Researcher: The target is a translation elongation factor EFTu-like domain-containing protein, and the binder is a nanobody.

Target sequence: MAEEKKDLGREVGRITHYFDKIGVAVIELSGELKVGDTIVVTSHEKEFEQKVDSIQVEHQQVQQARPGDAVGLKVSQPVKEGDMAYLKQV

Starting design: EVQLLESGGGEVQPGGSLRLSCAASGFTISDYFTHWYRQAPGKQREWVSTIADDGFIMYAESVKGRFTISRDNAKNTLYLQMSSLRAEDTAVYYCARTDDFLADPDVWGQGTLVTVKP

Predicted complex (target, then binder):
Amino acid sequence: MAEEKKDLGREVGRITHYFDKIGVAVIELSGELKVGDTIVVTSHEKEFEQKVDSIQVEHQQVQQARPGDAVGLKVSQPVKEGDMAYLKQV
Amino acid sequence: EVQLLESGGGEVQPGGSLRLSCAASGFTISDYFTHWYRQAPGKQREWVSTIADDGFIMYAESVKGRFTISRDNAKNTLYLQMSSLRAEDTAVYYCARTDDFLADPDVWGQGTLVTVKP
């Protein structure tokens, strides 16, 4: 019997750094990300979901970022290098 | 007075190297995010590299592997080591300060010109 697999969505990136004083994660994207998307951030120990309210690429605010970009965004819970982000799709 | 002062610009052949310096006064550079920007003729100013207060380093894709940002906290000075220079690297280079990752710069230097001859 196959168990129902949790749907995390499409992988969009990996956390490469976290500025804990300001709650900002740096994410190296492997998929497209837009303001208004919902992401799931997961590691061995935790998982949480959040809306993307703003994205910075190369220190400019953007509405959309592409695979290969390093993006900065605020996260609602602490993260660490190596955590993964997934795009939750409709 | 909070100031940033760039130096080290000049002319160089393609494939050459230059080191830029940015002397800070009136604040401690390791308490802030410090950056290099550049502005080529007829273009908007663009971000080049950052070293964060915690030492995390980022580069624009166009300079990765060719430029190295560093700082010397004892001298309160930011550096940009540029190598494998190309014509498209010709620009006025500025150093800048922000107090966090998402903020706009609140202090700019006057700029130093780098010219890569064809």
């Amino acid at each position: 019997m196959a168990e129902e697999k949790k749907d995390l969505g499409r992988e969009v990136g990996r956390i490469t750094h976290y500025f804990d004083k300001i709650g900002v994660a740096v994410i190296e994207l492997s998929g497209e990300l837009k303001v208004g998307d919902t992401i799931v951030v997961t590691s061995h120990e935790k998982e949480f979901e959040q809306k993307v309210d703003s994205i910075q690429v190369e220190h400019q605010q953007v509405q959309q970022a592409r695979p290969g970009d390093a993006v900065g965004l605020k996260v609602s819970q602490p993260v660490k290098e190596g955590d993964m982000a997934y795009l939750k799709q409709v | 007075e909070v100031q940033l002062l760039e130096s080290g610009g000049g002319e160089v052949q393609p494939g050459g190297s230059l080191r830029l310096s940015c002397a800070a006064s009136g604040f401690t550079i390791s308490d802030y995010f410090t950056h290099w920007y550049r502005q080529a003729p007829g273009k908007q100013r663009e971000w080049v590299s950052t070293i964060a207060d915690d030492g995390f380093i980022m580069y624009a894709e166009s300079v990765k592997g060719r430029f190295t940002i560093s700082r010397d906290n004892a001298k309160n000075t930011l550096y940009l080591q540029m190598s494998s220079l190309r014509a498209e690297d010709t620009a006025v280079y500025y150093c800048a300060r922000t107090d966090d990752f998402l903020a706009d710069p609140d202090v700019w230097g006057q700029g130093t010109l780098v010219t890569v001859k064809p």

How does the binder sit?

Modeller: Every structure and outcome here is a computed prediction, untested by experiment. With the nanobody numbered sequentially, its Phe33, Ala52, Asp54, Phe56 and Phe101 surround target Phe19. Its CDR3 loop also lies against target Val24, making backbone hydrogen bonds to target Gln56 and His59, while framework Trp47 rests on target Glu58 and His59.

Researcher: Binder Asp54, in CDR2, hydrogen-bonds to target His17 and touches Phe19. Binder Leu102, in CDR3, meets target Val24, Gln56 and Lys74. Does aspartate 54 to valine with leucine 102 to serine make a better or worse binder?

Modeller: A far worse one, by prediction, with no reliable placement on the target. Valine cannot make the side-chain hydrogen bond and serine offers little hydrophobic surface, so either could be responsible. The starting design remains the current lead.

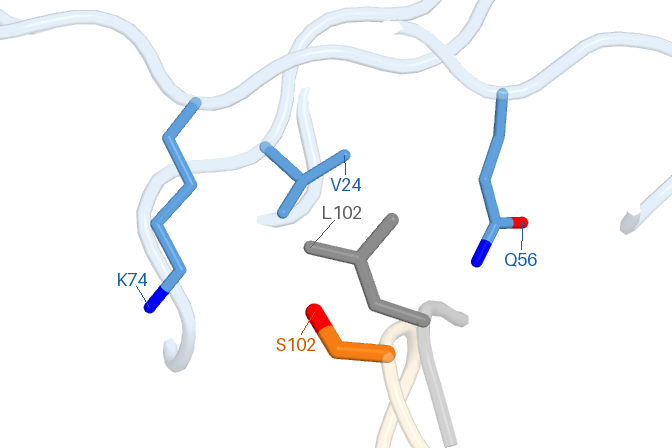
Leucine 102 to serine, overlaid on the earlier pose, with the old side chain gray, the new one orange, and target Val24, Gln56 and Lys74 blue. Dashes in these pictures mark polar contacts in a single prediction; the text goes by what most predictions agree on, which may be fewer bonds.

Researcher: Is there any binding benefit from aspartate 54 to isoleucine alone, at that contact with target His17 and Phe19?

Modeller: None; it is a large predicted liability, and no convincing pose emerges. A branched hydrocarbon probably cannot replace aspartate as the histidine's polar partner.

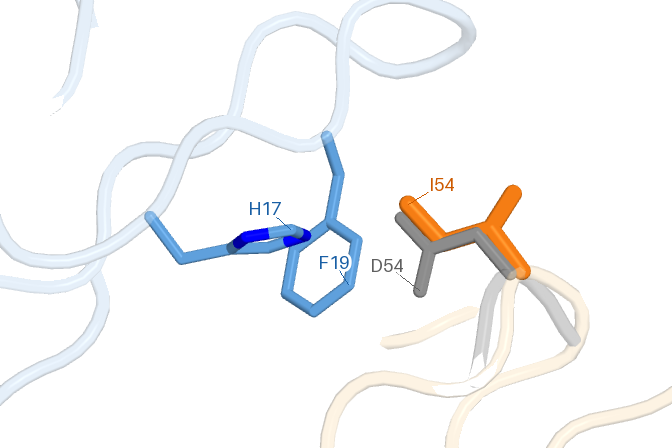
Aspartate 54 to isoleucine, overlaid on the earlier pose beside target His17 and Phe19.

Researcher: Binder Phe56, in CDR2, also lies against target His17 and Phe19. Will the phenylalanine 56 to tyrosine design bind worse?

Modeller: No, about equally in the model, so the current lead stays. Tyrosine keeps the same contacts, suggesting that the ring does the work and the hydroxyl adds little.

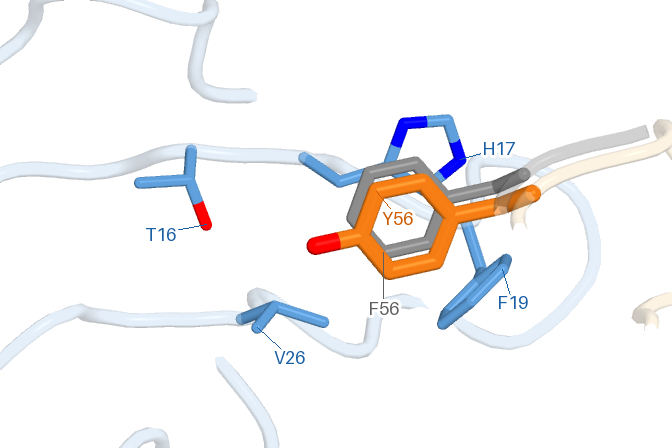
Phenylalanine 56 to tyrosine, with target Thr16, His17, Phe19 and Val26.

Researcher: Binder Phe101, in CDR3, touches target Phe19, Val24, Val26, His59 and Gly72. Does phenylalanine 101 to leucine hurt or help?

Modeller: It helps predicted binding, and this design becomes the current lead. Leucine gives up target Val26 and Gly72 but keeps the rest, including the backbone hydrogen bond to His59. Binder Leu102 now reaches target Gly72 and Leu73, and binder Asp100 forms a salt bridge with target Lys74. The smaller hydrophobic side chain may let the loop settle more comfortably.

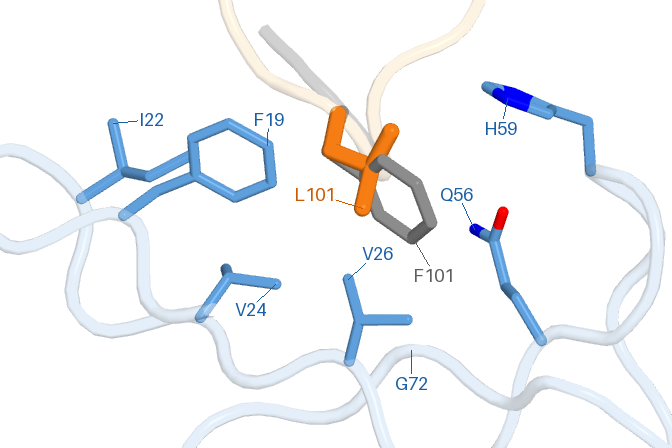
Phenylalanine 101 to leucine, with target residues including Phe19, Val24, Val26 and His59.

Researcher: Binder Asp53, in CDR2, has no stable target contact. What would you anticipate from aspartate 53 to tyrosine, together with phenylalanine 56 to tyrosine beside target His17 and Phe19?

Modeller: A predicted improvement, and both substitutions enter the current lead. Binder Tyr53 rests against target Phe19 and Lys21 and hydrogen-bonds to that lysine's backbone, while binder Tyr56 keeps the old ring's contacts. Since Tyr56 alone is neutral in the starting design, the gain probably comes from Tyr53 extending the interface.

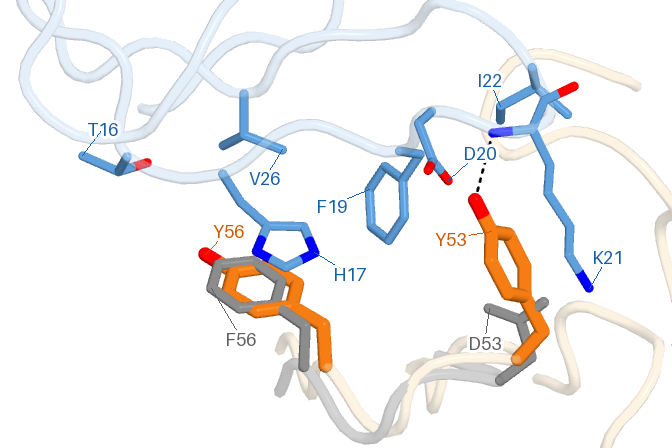
Aspartate 53 to tyrosine and phenylalanine 56 to tyrosine, with target residues including His17, Phe19 and Lys21.

Researcher: Binder Phe33, in CDR1, sits against target Phe19 and Ile22. After phenylalanine 33 to valine, does binding go down?

Modeller: Yes, predicted binding falls sharply. Valine makes no lasting target contact, probably because it is too short. Elsewhere, binder Glu61 loses its backbone hydrogen bond to target Glu58, and binder Leu101 leaves target Val24, so the ring may steady the wider interface.

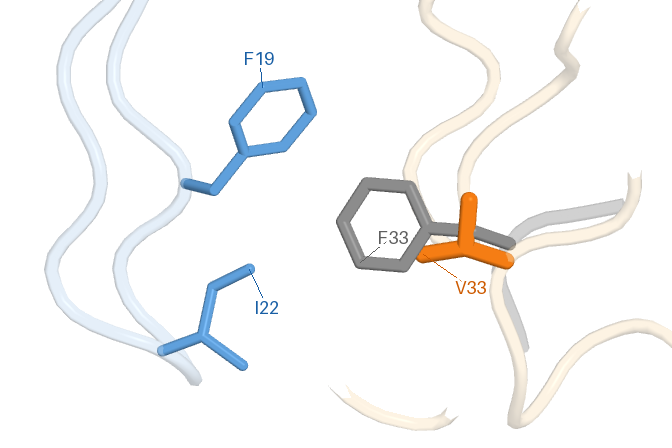
Phenylalanine 33 to valine, with target Phe19 and Ile22.

Researcher: Binder Ala103, in CDR3, only grazes target Gln56. Does alanine 103 to valine give a better or worse binder?

Modeller: Neither; it is predicted to stay comparable and is not kept. Valine also just brushes the glutamine, so its extra bulk seems to find little use. Binder Leu101 loses its backbone hydrogen bond to target His59 without evident cost.

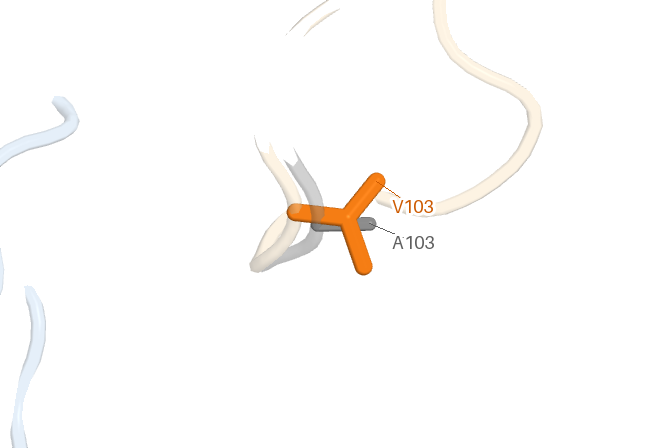
Alanine 103 to valine, with no target residue near enough to draw.

Researcher: Binder Asp54 still engages target His17 and Phe19, while binder Leu102 touches target Val24, Gln56, Gly72 and Leu73. Any benefit from aspartate 54 to glutamate with leucine 102 to isoleucine?

Modeller: None; the pair is a severe liability in the model. Glutamate preserves aspartate's contacts, including the hydrogen bond. Isoleucine touches only target Gln56 and loses the backbone hydrogen bond to it. The longer acid may fit awkwardly, or isoleucine's branching may disturb the loop, but these effects cannot be separated.

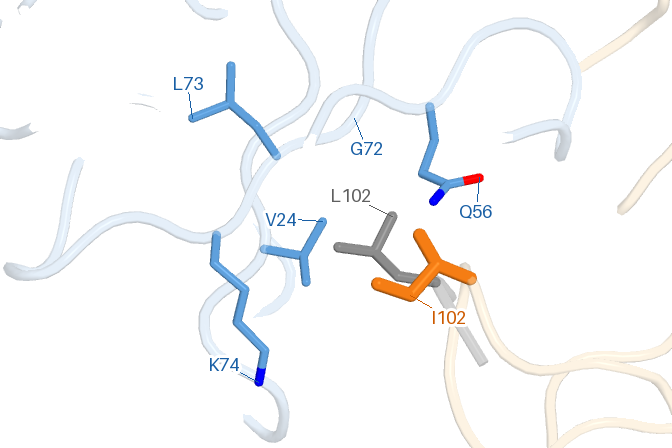
Leucine 102 to isoleucine, with target Val24, Gln56, Gly72, Leu73 and Lys74.

Researcher: Will aspartate 54 to phenylalanine, replacing the acid that meets target His17 and Phe19, make the design bind worse?

Modeller: Yes, far worse by prediction, with no dependable pose. Even beside aromatic target residues, a bulky ring seems a poor replacement for a small hydrogen-bond acceptor.

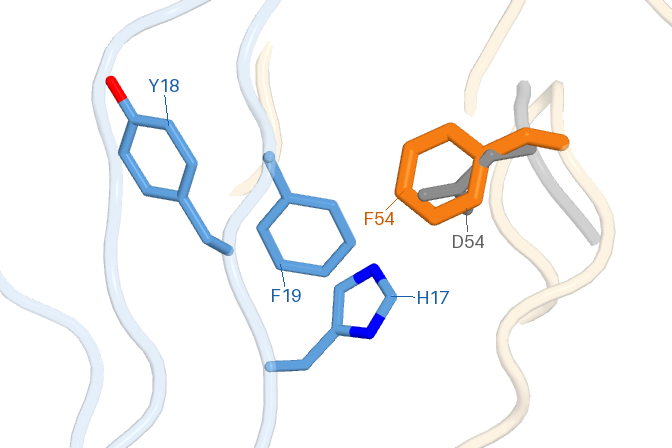
Aspartate 54 to phenylalanine, with target His17, Tyr18 and Phe19.

Researcher: Binder Leu101 contacts target Phe19, Val24 and His59, and its neighbour Leu102 covers target Val24, Gln56, Gly72 and Leu73. Say whether leucine 101 to asparagine with leucine 102 to glutamate hurts or helps.

Modeller: It greatly hurts predicted binding, and the binder cannot be placed with confidence. Burying an amide and a charge against this partly hydrophobic surface probably strips away their water without compensation, though neither substitution is isolated.

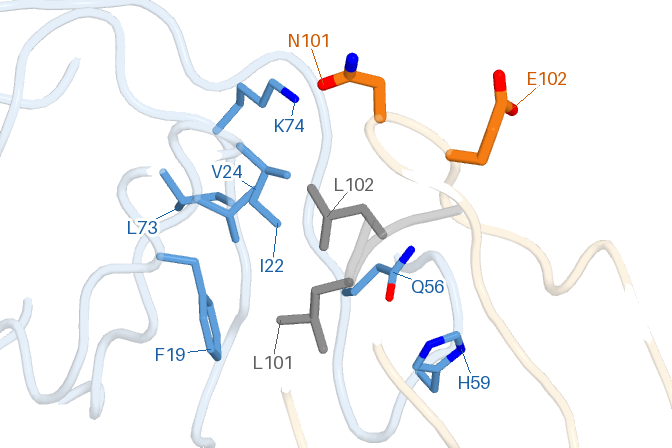
Leucine 101 to asparagine and leucine 102 to glutamate, overlaid on the earlier pose near target Phe19, Val24, Gln56 and His59.

Researcher: What would you expect from phenylalanine 33 to valine, beside target Phe19 and Ile22, combined with leucine 102 to tyrosine, on the patch around target Val24 and Gln56?

Modeller: A steep predicted decline. Binder Val33 again has no lasting contact. Binder Tyr102 touches target Val24, Gln56, Leu73 and Lys74, hydrogen-bonding to the backbone of Leu73 and Lys74. Binder Leu101 gains target Ile22 and moves its backbone hydrogen bond from target His59 to Gln56. Val33 alone is very damaging, so it could account for the decline despite these new contacts.

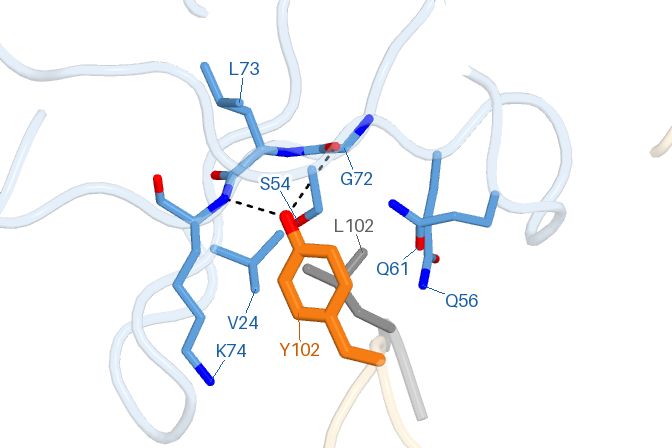
Leucine 102 to tyrosine, with target residues including Val24, Gln56, Leu73 and Lys74.

Researcher: Binder His35, in CDR1, makes only glancing contact with target His59. Does binding drop after histidine 35 to asparagine?

Modeller: No, it stays level in the prediction, and the current lead stands. Asparagine is just as marginal a contact, which may explain why the exchange matters little. The backbone hydrogen bond from binder Leu101 to target His59 again disappears without apparent harm.

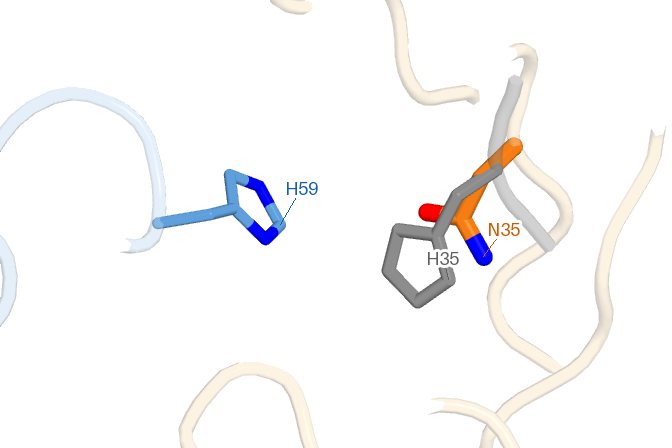
Histidine 35 to asparagine, with target His59.

Researcher: Binder Ala52, in CDR2, touches target Phe19, and binder Phe33 spans target Phe19 and Ile22. Is the binder better or worse with phenylalanine 33 to leucine and alanine 52 to valine?

Modeller: Much worse, as modelled, and no trustworthy pose appears. Leucine may lack the ring's reach, and valine may crowd target Phe19, but the pair does not reveal which matters.

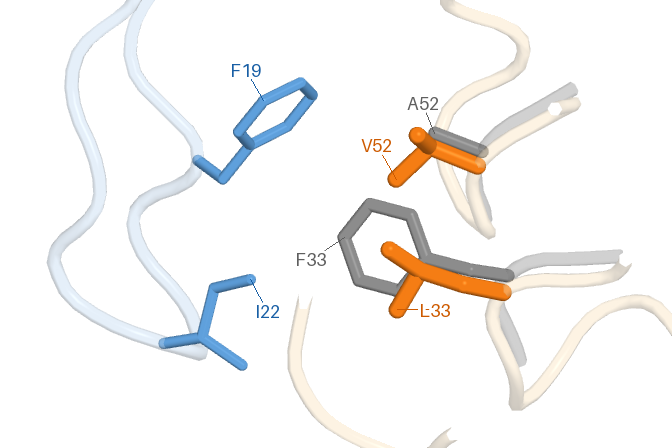
Phenylalanine 33 to leucine and alanine 52 to valine, with target Phe19 and Ile22.

Researcher: Binder Asp100, in CDR3, touches target Ile22 and pairs with target Lys74. Any benefit from aspartate 100 to proline, together with aspartate 54 to tyrosine at target His17 and Phe19?

Modeller: None; the predicted penalty is large, and the binder's placement becomes uncertain. Proline removes a charge and constrains the backbone, but losing binder Asp54 may be enough, judging by phenylalanine at that position.

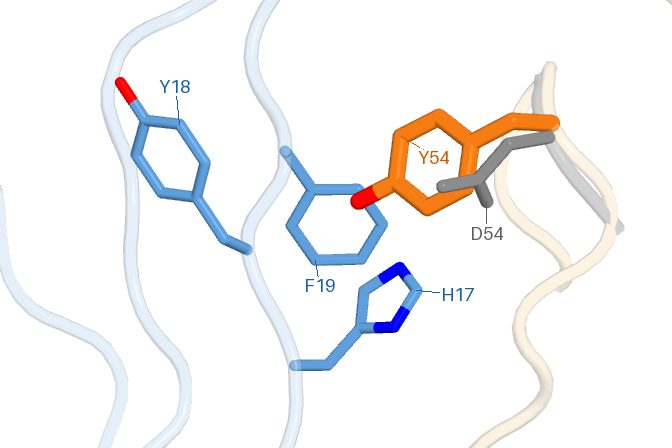
Aspartate 54 to tyrosine, overlaid on the earlier pose beside target His17, Tyr18 and Phe19.

Researcher: Will leucine 102 to valine, shortening the side chain against target Val24, Gln56, Gly72 and Leu73, make binding worse?

Modeller: No, predicted binding is about equal, and leucine stays. Valine touches only target Gln56 and His59, without the backbone hydrogen bond, and binder Leu101 loses target Val24. New hydrogen bonds from binder Tyr53 to target Asp20 may compensate. This tolerance suggests that glutamate could be the problem in the earlier glutamate and isoleucine pair, although its contacts do not show why.

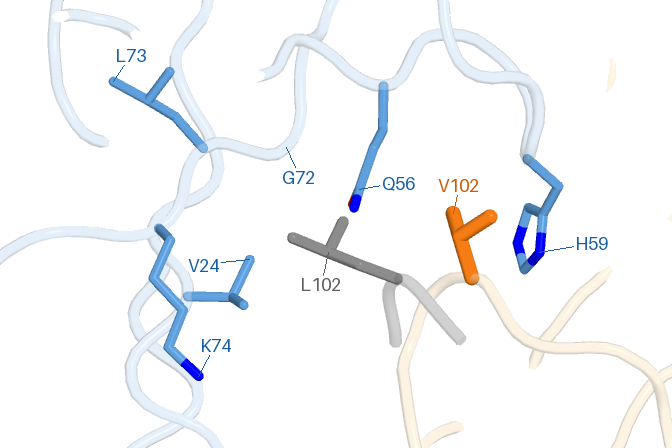
Leucine 102 to valine, with target residues including Val24, Gln56, His59 and Leu73.

Researcher: Binder His35 skims target His59, and binder Tyr56 lies against target His17 and Phe19. Does histidine 35 to leucine with tyrosine 56 to histidine hurt or help?

Modeller: It helps in the prediction, and the design becomes the current lead. Binder Leu35 sits against target His59, while binder His56 keeps the ring contacts and adds a hydrogen bond to target His17. Binder Tyr53 bonds to the backbone of target Asp20, and binder Met58 reaches target Phe19. Meanwhile, binder Asp100 loses target Ile22 and Lys74, and binder Leu101 loses target Val24. A closer fit at the target histidines plausibly outweighs those losses, but neither substitution can be credited alone.

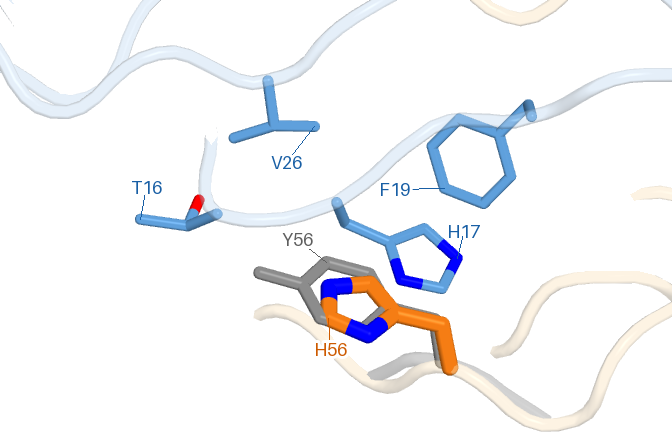
Tyrosine 56 to histidine, with target Thr16, His17, Phe19 and Val26.

Researcher: Which design is best overall?

Modeller: That one, predicted to be far better than the start, with a confidently modelled interface. It carries histidine 35 to leucine, aspartate 53 to tyrosine, phenylalanine 56 to histidine and phenylalanine 101 to leucine.

Final design: EVQLLESGGGEVQPGGSLRLSCAASGFTISDYFTLWYRQAPGKQREWVSTIAYDGHIMYAESVKGRFTISRDNAKNTLYLQMSSLRAEDTAVYYCARTDDLLADPDVWGQGTLVTVKP

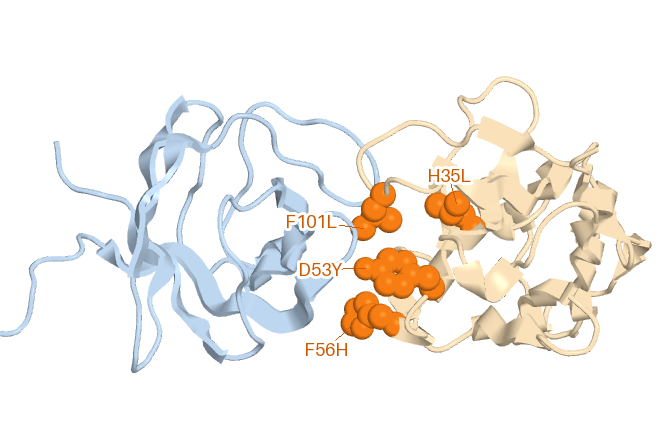
The final complex, with the target pale blue, the binder pale orange, and side chains that differ from the start as orange spheres.

Researcher: What does this target want from a binder?

Modeller: The predictions favor enclosing target Phe19 while giving its neighbours hydrogen-bond partners. On the binder, that means phenylalanine at 33, aspartate at 54 facing target His17, tyrosine at 53 reaching the target's loop backbone, and a ring at 56, with histidine in the best design. Small Ala52 is worth keeping, though its role is not isolated.

Along target Val24, Gln56 and His59, they favor moderately sized hydrophobic side chains on the binder: leucine over phenylalanine at 101, leucine or valine at 102, and possibly leucine at 35. Framework Trp47 and a hydrogen bond from binder Tyr37 also hold target His59, whereas the salt bridge from binder Asp100 appears dispensable.

The changes to avoid, by prediction, are hydrophobic replacements for binder Asp54, shrinking binder Phe33 to valine, and making binder positions 101 and 102 polar together.